Substitutions in a nanobody designed against Helicobacter molybdopterin-guanine dinucleotide biosynthesis protein B

The target, molybdopterin-guanine dinucleotide biosynthesis protein B from Helicobacter, has the sequence: MAQNKAHSPIVMAFSGRSNSGKTTLICKLCEYISAQKHTARIAVIKHDPKDKAVFDTQGKDSYKFFQRANAVAVISPTRITMQAKIESSNATLTQKNALNALLADFKDYDYIFIEGLRDLSGDIAHLRRIVVARGEVDSIYIPYASAFAIDESVKNAHIIPSHIKILDINHIAHIARYIDVNL

The starting binder, a 125-residue nanobody (VHH), has the sequence: DVQLVESGGGLVQPGGSLRLSCAASGFTFSSYAMGWFRQAPGKEREFIGAINGDGGDTYYAVSEKGRFTISRDNSKNTLYLQMNSLRPEDTAVYYCAANERADSIFSSKNMYNYWGQGTLVTVSS

The predicted pose of the binder on its target:
């Protein structure tokens, strides 16, 4: 009964300023796609260049181990949780290598969504990117954008070059269709 | 100069059908995404649906799904709205609108650069 999966995952990055709605959009897309395609497997990668993520609680065994070891993994009946320290005098290269390793690990998924990546975008030659904006478009994202996702609050949408598609952030089904189209 | 001229409005009985047209001139029609909006008395202009430049993508307001169909004929520079199962609540002035980005379809009226004068549709016994 095994099915042979012959295609690569659809990879989409979601970039933009803090508090622009990237996480909300990714969550809504995951919910929408799962509802439409019950067997679809979706992976999410978050780039956290300022090390703000909190994954563990002080006092837990895993937390104590991670203070003293370079990597910790917890295996349970339903999930694997892993944390690893990155060693390098070149933090940017190390993060790029980690991203490439995660993409390879997720190669059997149908979708890989990446939140962030402005600082790492140079190594992934054909990475499609939706830039999310509220209030105004930040012009620093224009060179990286395959499309923008915006709402009515954006007053300067005219600065977006005509070849870059502009999507309505509130219309999840349309964005999902855009993601599915290969270029 | 860009011009959009709606036509085909009129009086129709509840349950009836009506086809609106929007004749476009002054620009390369296929390079623009097009939308339909309507405005009932005392209400804000509301989105009905949109279609991209080549007609390959359409997008409808949730409340209008299944009753209204947007199409375009780029050889005639004309946008269409087919309205079926009309109700008194559909009574409004209907507007076509154009967005200069052919592949960017939006529900927000603020994203459309050009507008027609409107055509009145009255649904009444």
């Amino acid at each position: 009964m095994a099915q042979n999966k012959a295609h690569s995952p659809i990879v989409m990055a979601f970039s933009g300023r803090s508090n622009s709605g990237k996480t909300t959009l990714i969550c809504k897309l995951c919910e929408y796609i799962s509802a439409q395609k019950h067997t679809a497997r979706i992976a999410v990668i978050k780039h956290d260049p300022k090390d703000k993520a909190v994954f563990d609680t002080q006092g837990k065994d895993s937390y104590k181990f991670f203070q003293r070891a370079n990597a910790v993994a917890v295996i349970s009946p339903t999930r694997i949780t892993m944390q690893a320290k990155i060693e390098s005098s070149n933090a940017t290269l190390t993060q790029k290598n980690a991203l490439n390793a995660l993409l390879a690990d997720f190669k059997d998924y149908d979708y890989i969504f990446i939140e962030g990546l402005r600082d790492l975008s140079g190594d992934i030659a054909h990475l499609r990117r939706i830039v999310v904006a509220r209030g105004e478009v930040d012009s620093i994202y224009i060179p990286y954008a395959s499309a923008f996702a915006i709402d009515e609050s954006v007053k300067n949408a005219h600065i977006i070059p005509s070849h870059i598609k502009i999507l309505d952030i509130n219309h999840i089904a349309h964005i999902a269709r855009y993601i599915d189209v290969n270029l | 100069d860009v011009q959009l001229v709606e036509s085909g409005g009129g009086l129709v009985q509840p349950g009836g059908s009506l086809r609106l047209s929007c004749a476009a001139s002054g620009f390369t029609f296929s390079s623009y995404a097009m939308g339909w909006f309507r405005q009932a008395p005392g209400k804000e202009r509301e989105f009905i649906g949109a279609i991209n430049g080549d007609g390959g993508d359409t997008y409808y307001a949730v409340s209008e799904k299944g009753r209204f169909t947007i199409s375009r004929d780029n050889s005639k520079n004309t946008l269409y709205l087919q309205m079926n199962s009309l109700r008194p609540e559909d009574t409004a002035v209907y507007y076509c609108a154009a967005n200069e980005r052919a592949d960017s379809i939006f529900s927000s009226k603020n994203m459309y650069n050009y507008w027609g004068q409107g055509t009145l549709v009255t649904v009444s016994s």

The site lies near the C-terminal end of the target sequence. It comprises the strand residues Ile150 and Lys165 to Asp168, loop residues including Glu152, Ile160, Pro161, Ile164, Asn170 and His171, and the helical residues Ala157, His174 and Arg177. Numbering is sequential along each chain and follows no antibody scheme. All structures and interface outcomes described here are computed, not measured. Each candidate is made from, and compared with, the best design so far, called the template. The first template is the starting design, which cannot be placed reliably on the target.

Candidate 1 changes binder Tyr59 to Met in CDR2 and Phe106 to Ser in CDR3, and is predicted to perform worse than the template. Both substitutions remove an aromatic ring, but neither design has a dependable pose, so contacts cannot explain the decline.

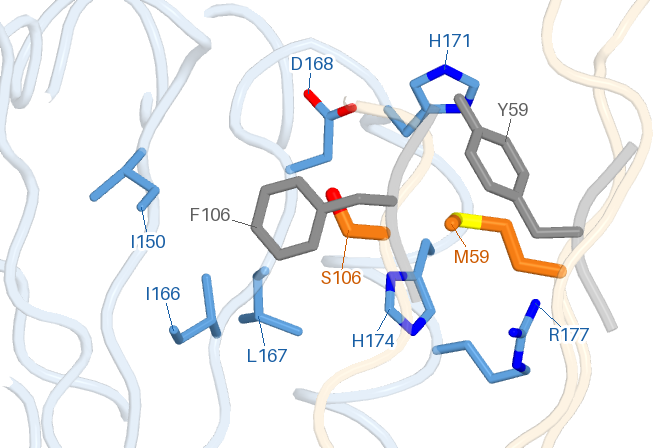
Tyr59 to Met and Phe106 to Ser near target Ile150, Asp168 and His171, with old side chains gray, new ones orange and target residues blue. Throughout, dashed lines are the polar contacts of just the one model drawn; some don't hold up in repeat predictions, and the text doesn't count them.

In candidate 2, Phe106 to Trp is predicted to be unfavorable for binding. The larger ring system may be harder to accommodate, although the binder's placement remains too uncertain to show this.

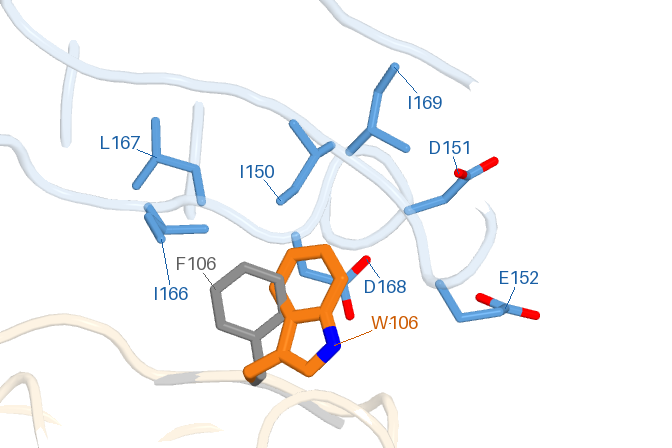
Phe106 to Trp, with target Ile150, Glu152, Ile166 and Asp168.

Candidate 3, with Ile105 to Leu and Phe106 to Asn in CDR3, is expected to bind about as well as the template, which is retained. Trading the ring for a small polar amide carries no evident net cost in this pairing, but the binding mode is still unresolved.

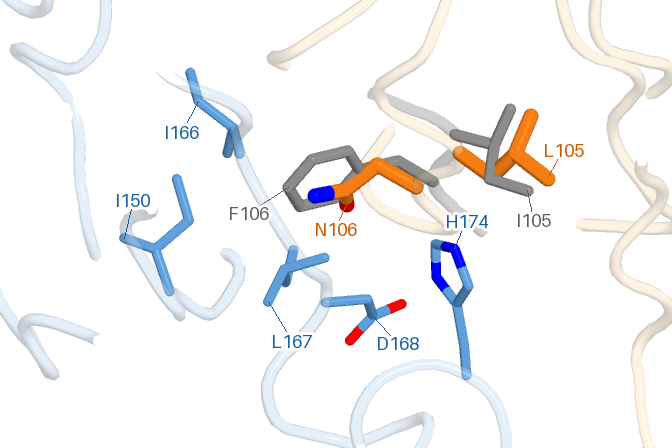
Ile105 to Leu and Phe106 to Asn, with target Ile150, Asp168 and His174.

For candidate 4, Asp103 to Tyr in CDR3, the computed verdict is worse binding. A short acidic side chain becomes a bulky neutral one. Without a trustworthy pose, the effects of charge and size cannot be told apart.

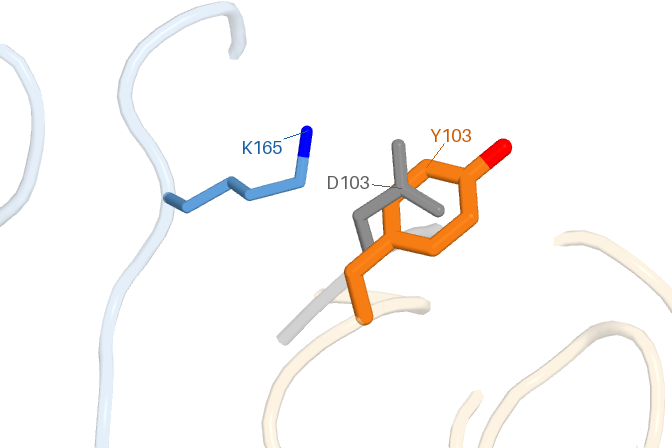
Asp103 to Tyr, with target Lys165.

In candidate 5, the modelled effect of Arg101 to Met and Asp103 to Glu, both in CDR3, is reduced target engagement. One substitution removes a positive charge and the other lengthens an acidic side chain. No reliable contacts account for the result, and the starting design remains the template.

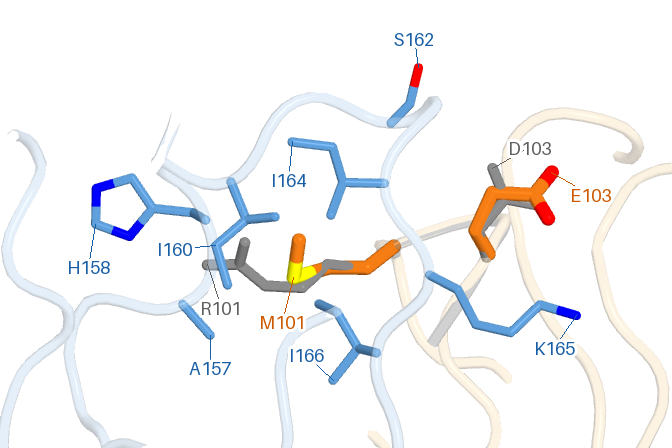
Arg101 to Met and Asp103 to Glu near target Ile160, Lys165 and Ile166, with the old binder laid onto the new pose.

Candidate 6, Phe106 to Ile, is predicted to perform better than the template. The binder now adopts a well-defined pose, with its Ile106 resting against target Ile150 and Asp168. A compact, β-branched hydrophobic side chain plausibly fits this strand surface better than the rings of Phe or Trp. The substitution is carried forward, and candidate 6 becomes the template.

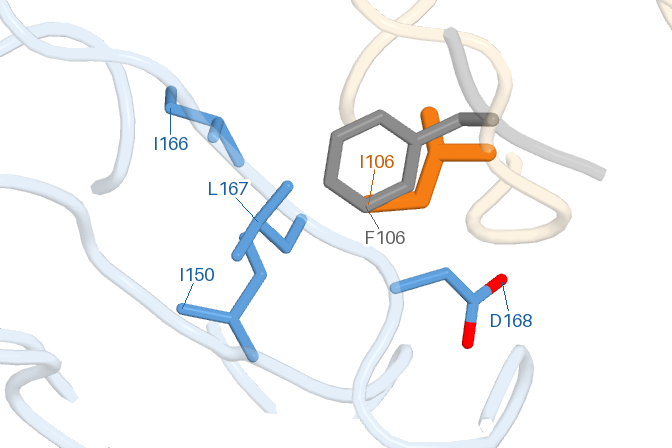
Phe106 to Ile, with target Ile150, Ile166, Leu167 and Asp168.

In candidate 7, Arg101 to Gln together with Ile106 to Leu is predicted to be strongly unfavorable. In the template, binder Arg101 hydrogen-bonds to the backbone of target Ile160 and Pro161 and lies against Ile160 and Ile166. Gln is shorter and uncharged, and may fail to reach that loop. The candidate has no settled pose, though the change at position 106 could share responsibility.

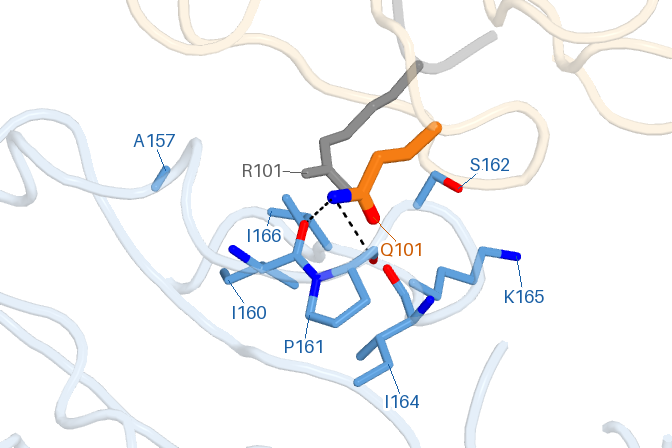
Arg101 to Gln, with target Ile160, Pro161 and Ile166.

Candidate 8, Tyr59 to Ser, is expected to bind far less tightly than the template. Binder Tyr59 sits against target Asp168 and His171, and with Ser in its place the pose becomes uncertain. Ser keeps a hydroxyl but lacks the ring, which suggests that the reach and packing surface of Tyr matter.

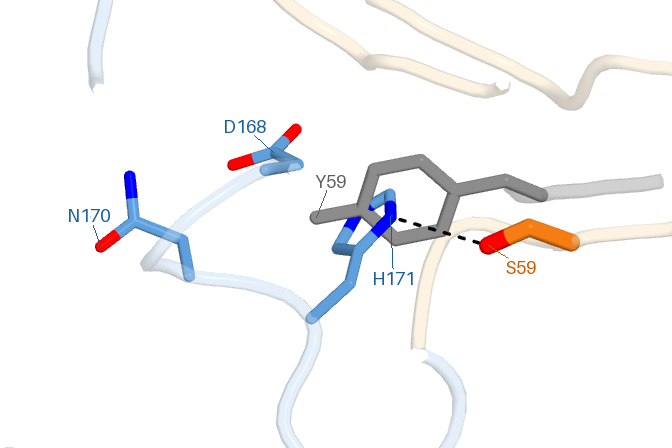
Tyr59 to Ser, with target Asp168, Asn170 and His171.

For candidate 9, Ser108 to Arg in CDR3, the computed verdict is much worse binding. Binder Ser108 touches target Glu152 and hydrogen-bonds to its backbone. Although Arg could in principle pair with the glutamate, the candidate cannot be placed reliably. There may be too little room for so long a side chain, whatever its charge.

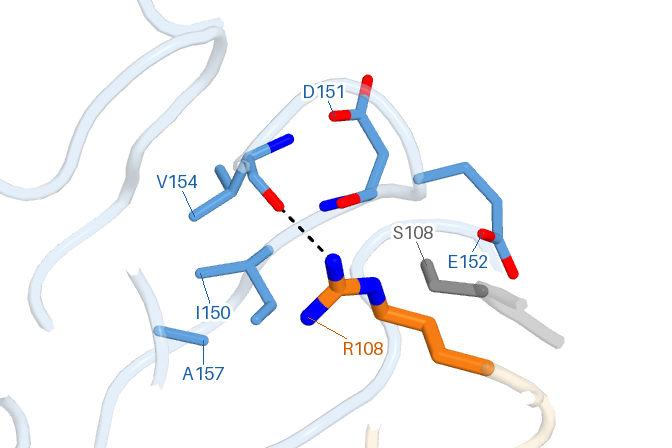
Ser108 to Arg, with target Ile150, Glu152 and Val154.

In candidate 10, the modelled effect of Ile106 to Leu alone is reduced engagement. The pose stays defined and contact with target Asp168 persists, but Leu meets target Ile166 and Leu167 in place of Ile150. Because the two side chains are isomers, the position of the branch, and perhaps the contact with Ile150, appears to matter. The decline is smaller than in candidate 7, implying that Arg101 to Gln adds its own cost there.

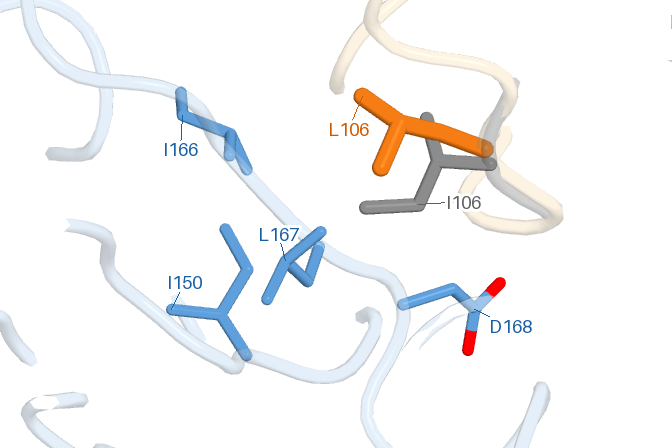
Ile106 to Leu, with target Ile150, Ile166, Leu167 and Asp168.

Candidate 11 combines Tyr59 to Phe with Ser107 to Ile in CDR3, and is predicted to perform far worse than the template. Both original residues meet target Asp168: Tyr59 lies against it, while Ser107 hydrogen-bonds to it through backbone and side chain. The candidate lacks both hydroxyls and has no dependable pose. Leaving a carboxylate among nonpolar groups is a likely penalty, but the two substitutions are not separated.

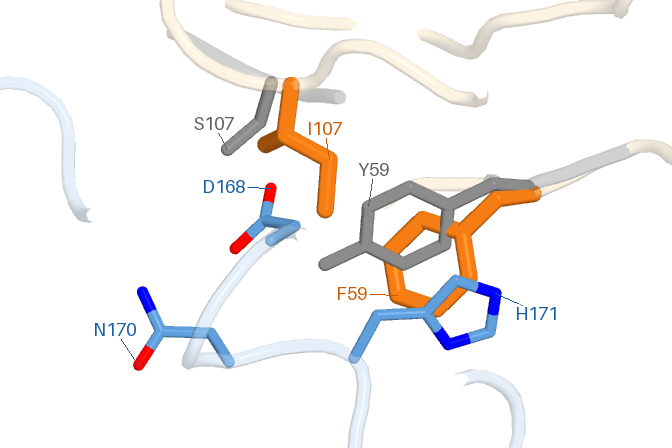
Tyr59 to Phe and Ser107 to Ile near target Asp168, Asn170 and His171, with the variant laid onto the earlier design's pose.

In candidate 12, Tyr59 to Glu with Arg101 to Phe is predicted to be highly unfavorable. Glu would bring a negative charge near target Asp168, and Phe cannot donate the hydrogen bonds that Arg makes to the target's loop backbone. Either change could account for the loss of a defined pose.

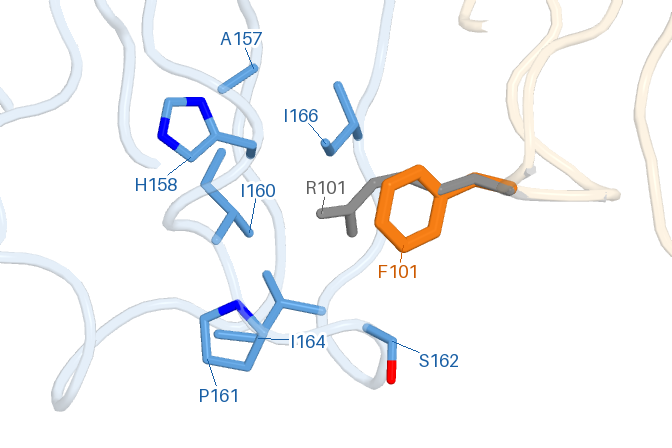
Arg101 to Phe near target Ile160, Pro161 and Ile166, with the variant laid onto the earlier design's pose.

Candidate 13, with Ile105 to Leu and Ile106 to Phe, is expected to bind much less tightly than the template. Binder Ile105 contacts target His174 in the template, next to the Ile106 contacts with Ile150 and Asp168. The candidate's placement is uncertain, as in the starting design that also carries Phe106. This fits a preference for Ile at 106, although Leu105 may contribute.

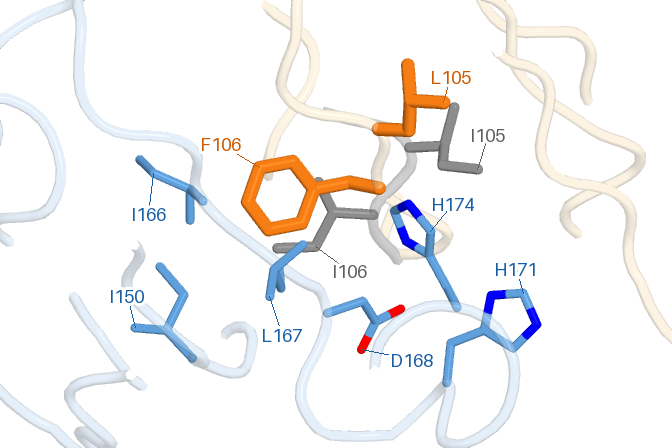
Ile105 to Leu and Ile106 to Phe, with target Ile150, Asp168 and His174.

For candidate 14, Ser104 to Asp in CDR3, the computed verdict is essentially steady binding. Binder Ser104 hydrogen-bonds to the backbone of target Ile166, whereas Asp rests against Ile166 and forms a salt bridge with target Lys165. Elsewhere, the backbone of binder Asp103 gains a hydrogen bond to Lys165, and binder Ser108 loses its bond to the backbone of target Glu152. The gains and losses seem to cancel, and the substitution is not kept.

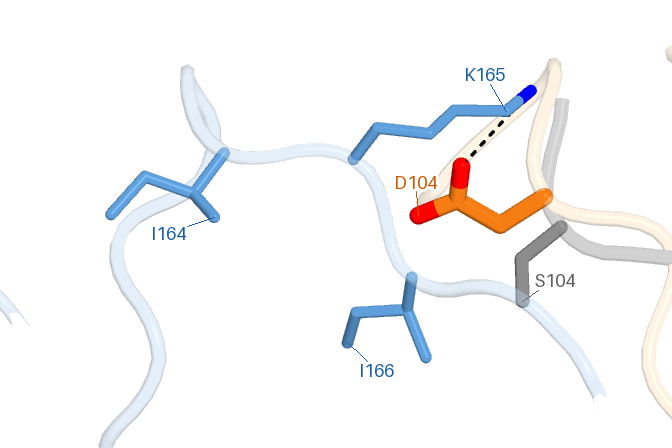
Ser104 to Asp, with target Ile164, Lys165 and Ile166.

In candidate 15, the modelled effect of Asp57 to Ile in CDR2 and Ser104 to Met is sharply reduced engagement. Binder Asp57 forms a salt bridge with target Arg177 in the template. The nonpolar replacements can supply neither this charge pair nor the Ser104 hydrogen bond, and no reliable pose remains. The share of each substitution is unknown.

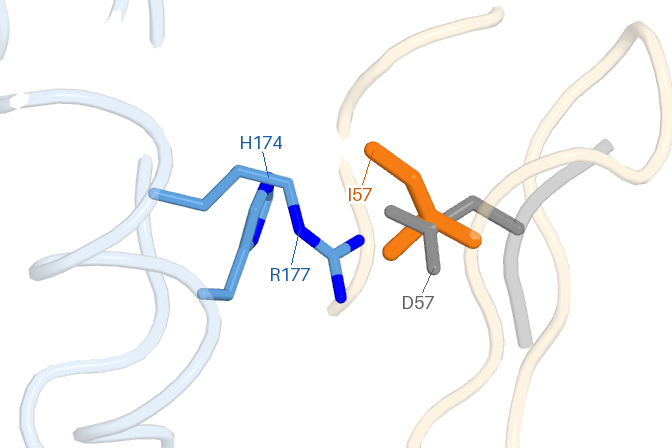
Asp57 to Ile, with target His174 and Arg177.

Candidate 16 carries Ile105 to Pro and Ser108 to Gly, and is predicted to perform far better than the template. Pro105 keeps the contact with target His174. Gly108 only grazes target Glu152 and Asp168, and the hydrogen bonds from binder Ser108 and Asn110 to the Glu152 backbone disappear. In CDR2, Asp57 gains packing and a hydrogen bond with target His171, and Tyr59 gains a hydrogen bond to Asp168. Pro restricts the backbone while Gly allows unusual turns, so the pair may reshape CDR3 in a way that seats CDR2 better. Neither is tested alone, and both are carried forward in the new template.

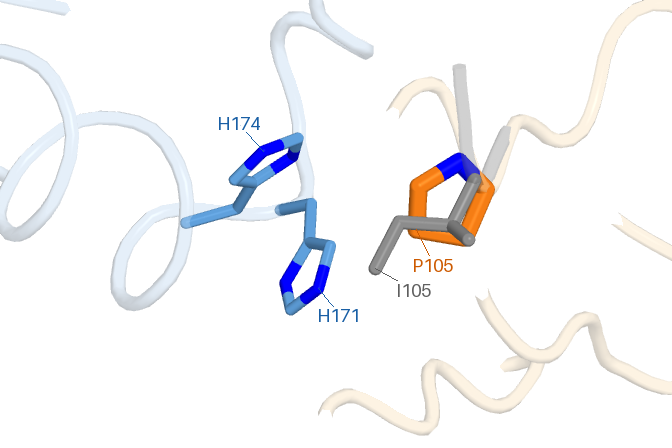
Ile105 to Pro, with target His171 and His174.

In candidate 17, Arg101 to Ala is predicted to be strongly unfavorable for binding. In this template, binder Arg101 hydrogen-bonds to the backbone of target Ile160 and Ile164 and lies against Ile166. With only a methyl group left, the binder has no settled placement, which supports an anchoring role for the arginine. The template is retained.

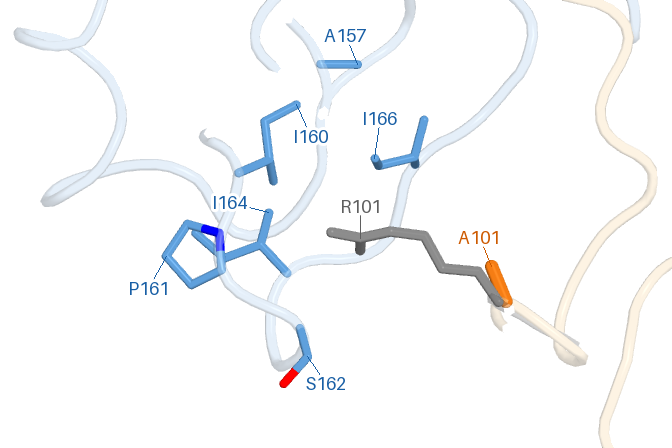
Arg101 to Ala near target Ile160, Ile164 and Ile166, with the variant laid onto the earlier design's pose.

The best design overall is candidate 16, which differs from the start by Ile105 to Pro, Phe106 to Ile and Ser108 to Gly. It ranks far above the starting design, and its interface is predicted with confidence.

Its sequence is: DVQLVESGGGLVQPGGSLRLSCAASGFTFSSYAMGWFRQAPGKEREFIGAINGDGGDTYYAVSEKGRFTISRDNSKNTLYLQMNSLRPEDTAVYYCAANERADSPISGKNMYNYWGQGTLVTVSS

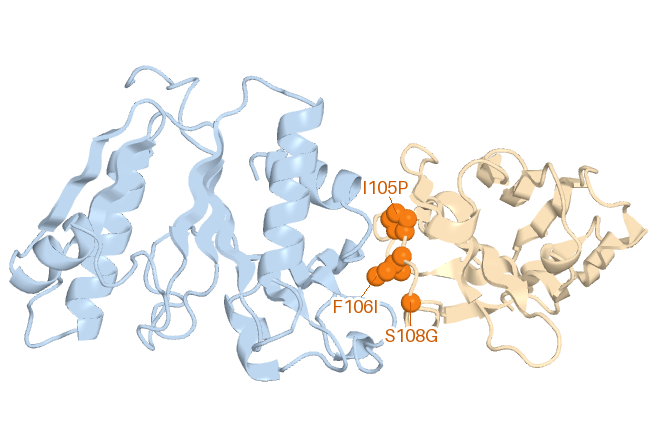
The whole final complex, with the target pale blue, the binder pale orange and the side chains that differ from the start as orange spheres.

The predictions favor a binder whose CDR3 follows the target strand from Lys165 to Asp168. Binder position 106 does best with Ile, against target Ile150 and Asp168, and position 101 with Arg, which reaches the backbone of the neighboring target loop. Binder Asp103 pairs with target Lys165, Ser104 and Met111 engage Ile166, and Ser107 hydrogen-bonds to Asp168, with Asp an acceptable alternative at 104. Pro105, against target His174, and Gly108 are favored as a pair. In CDR2, the models favor Tyr59 against target Asp168, Asn170 and His171, and an acidic Asp57 facing His171 and Arg177.

The predictions argue against aromatic rings or Leu at 106, Arg at 108, and truncation of Tyr59 or Arg101. Tyr at 103 also fares worse, though it is tested only in the starting design. Nonpolar replacements at 57, 104 and 107 appear best avoided, with the caveat that each is seen only alongside another substitution.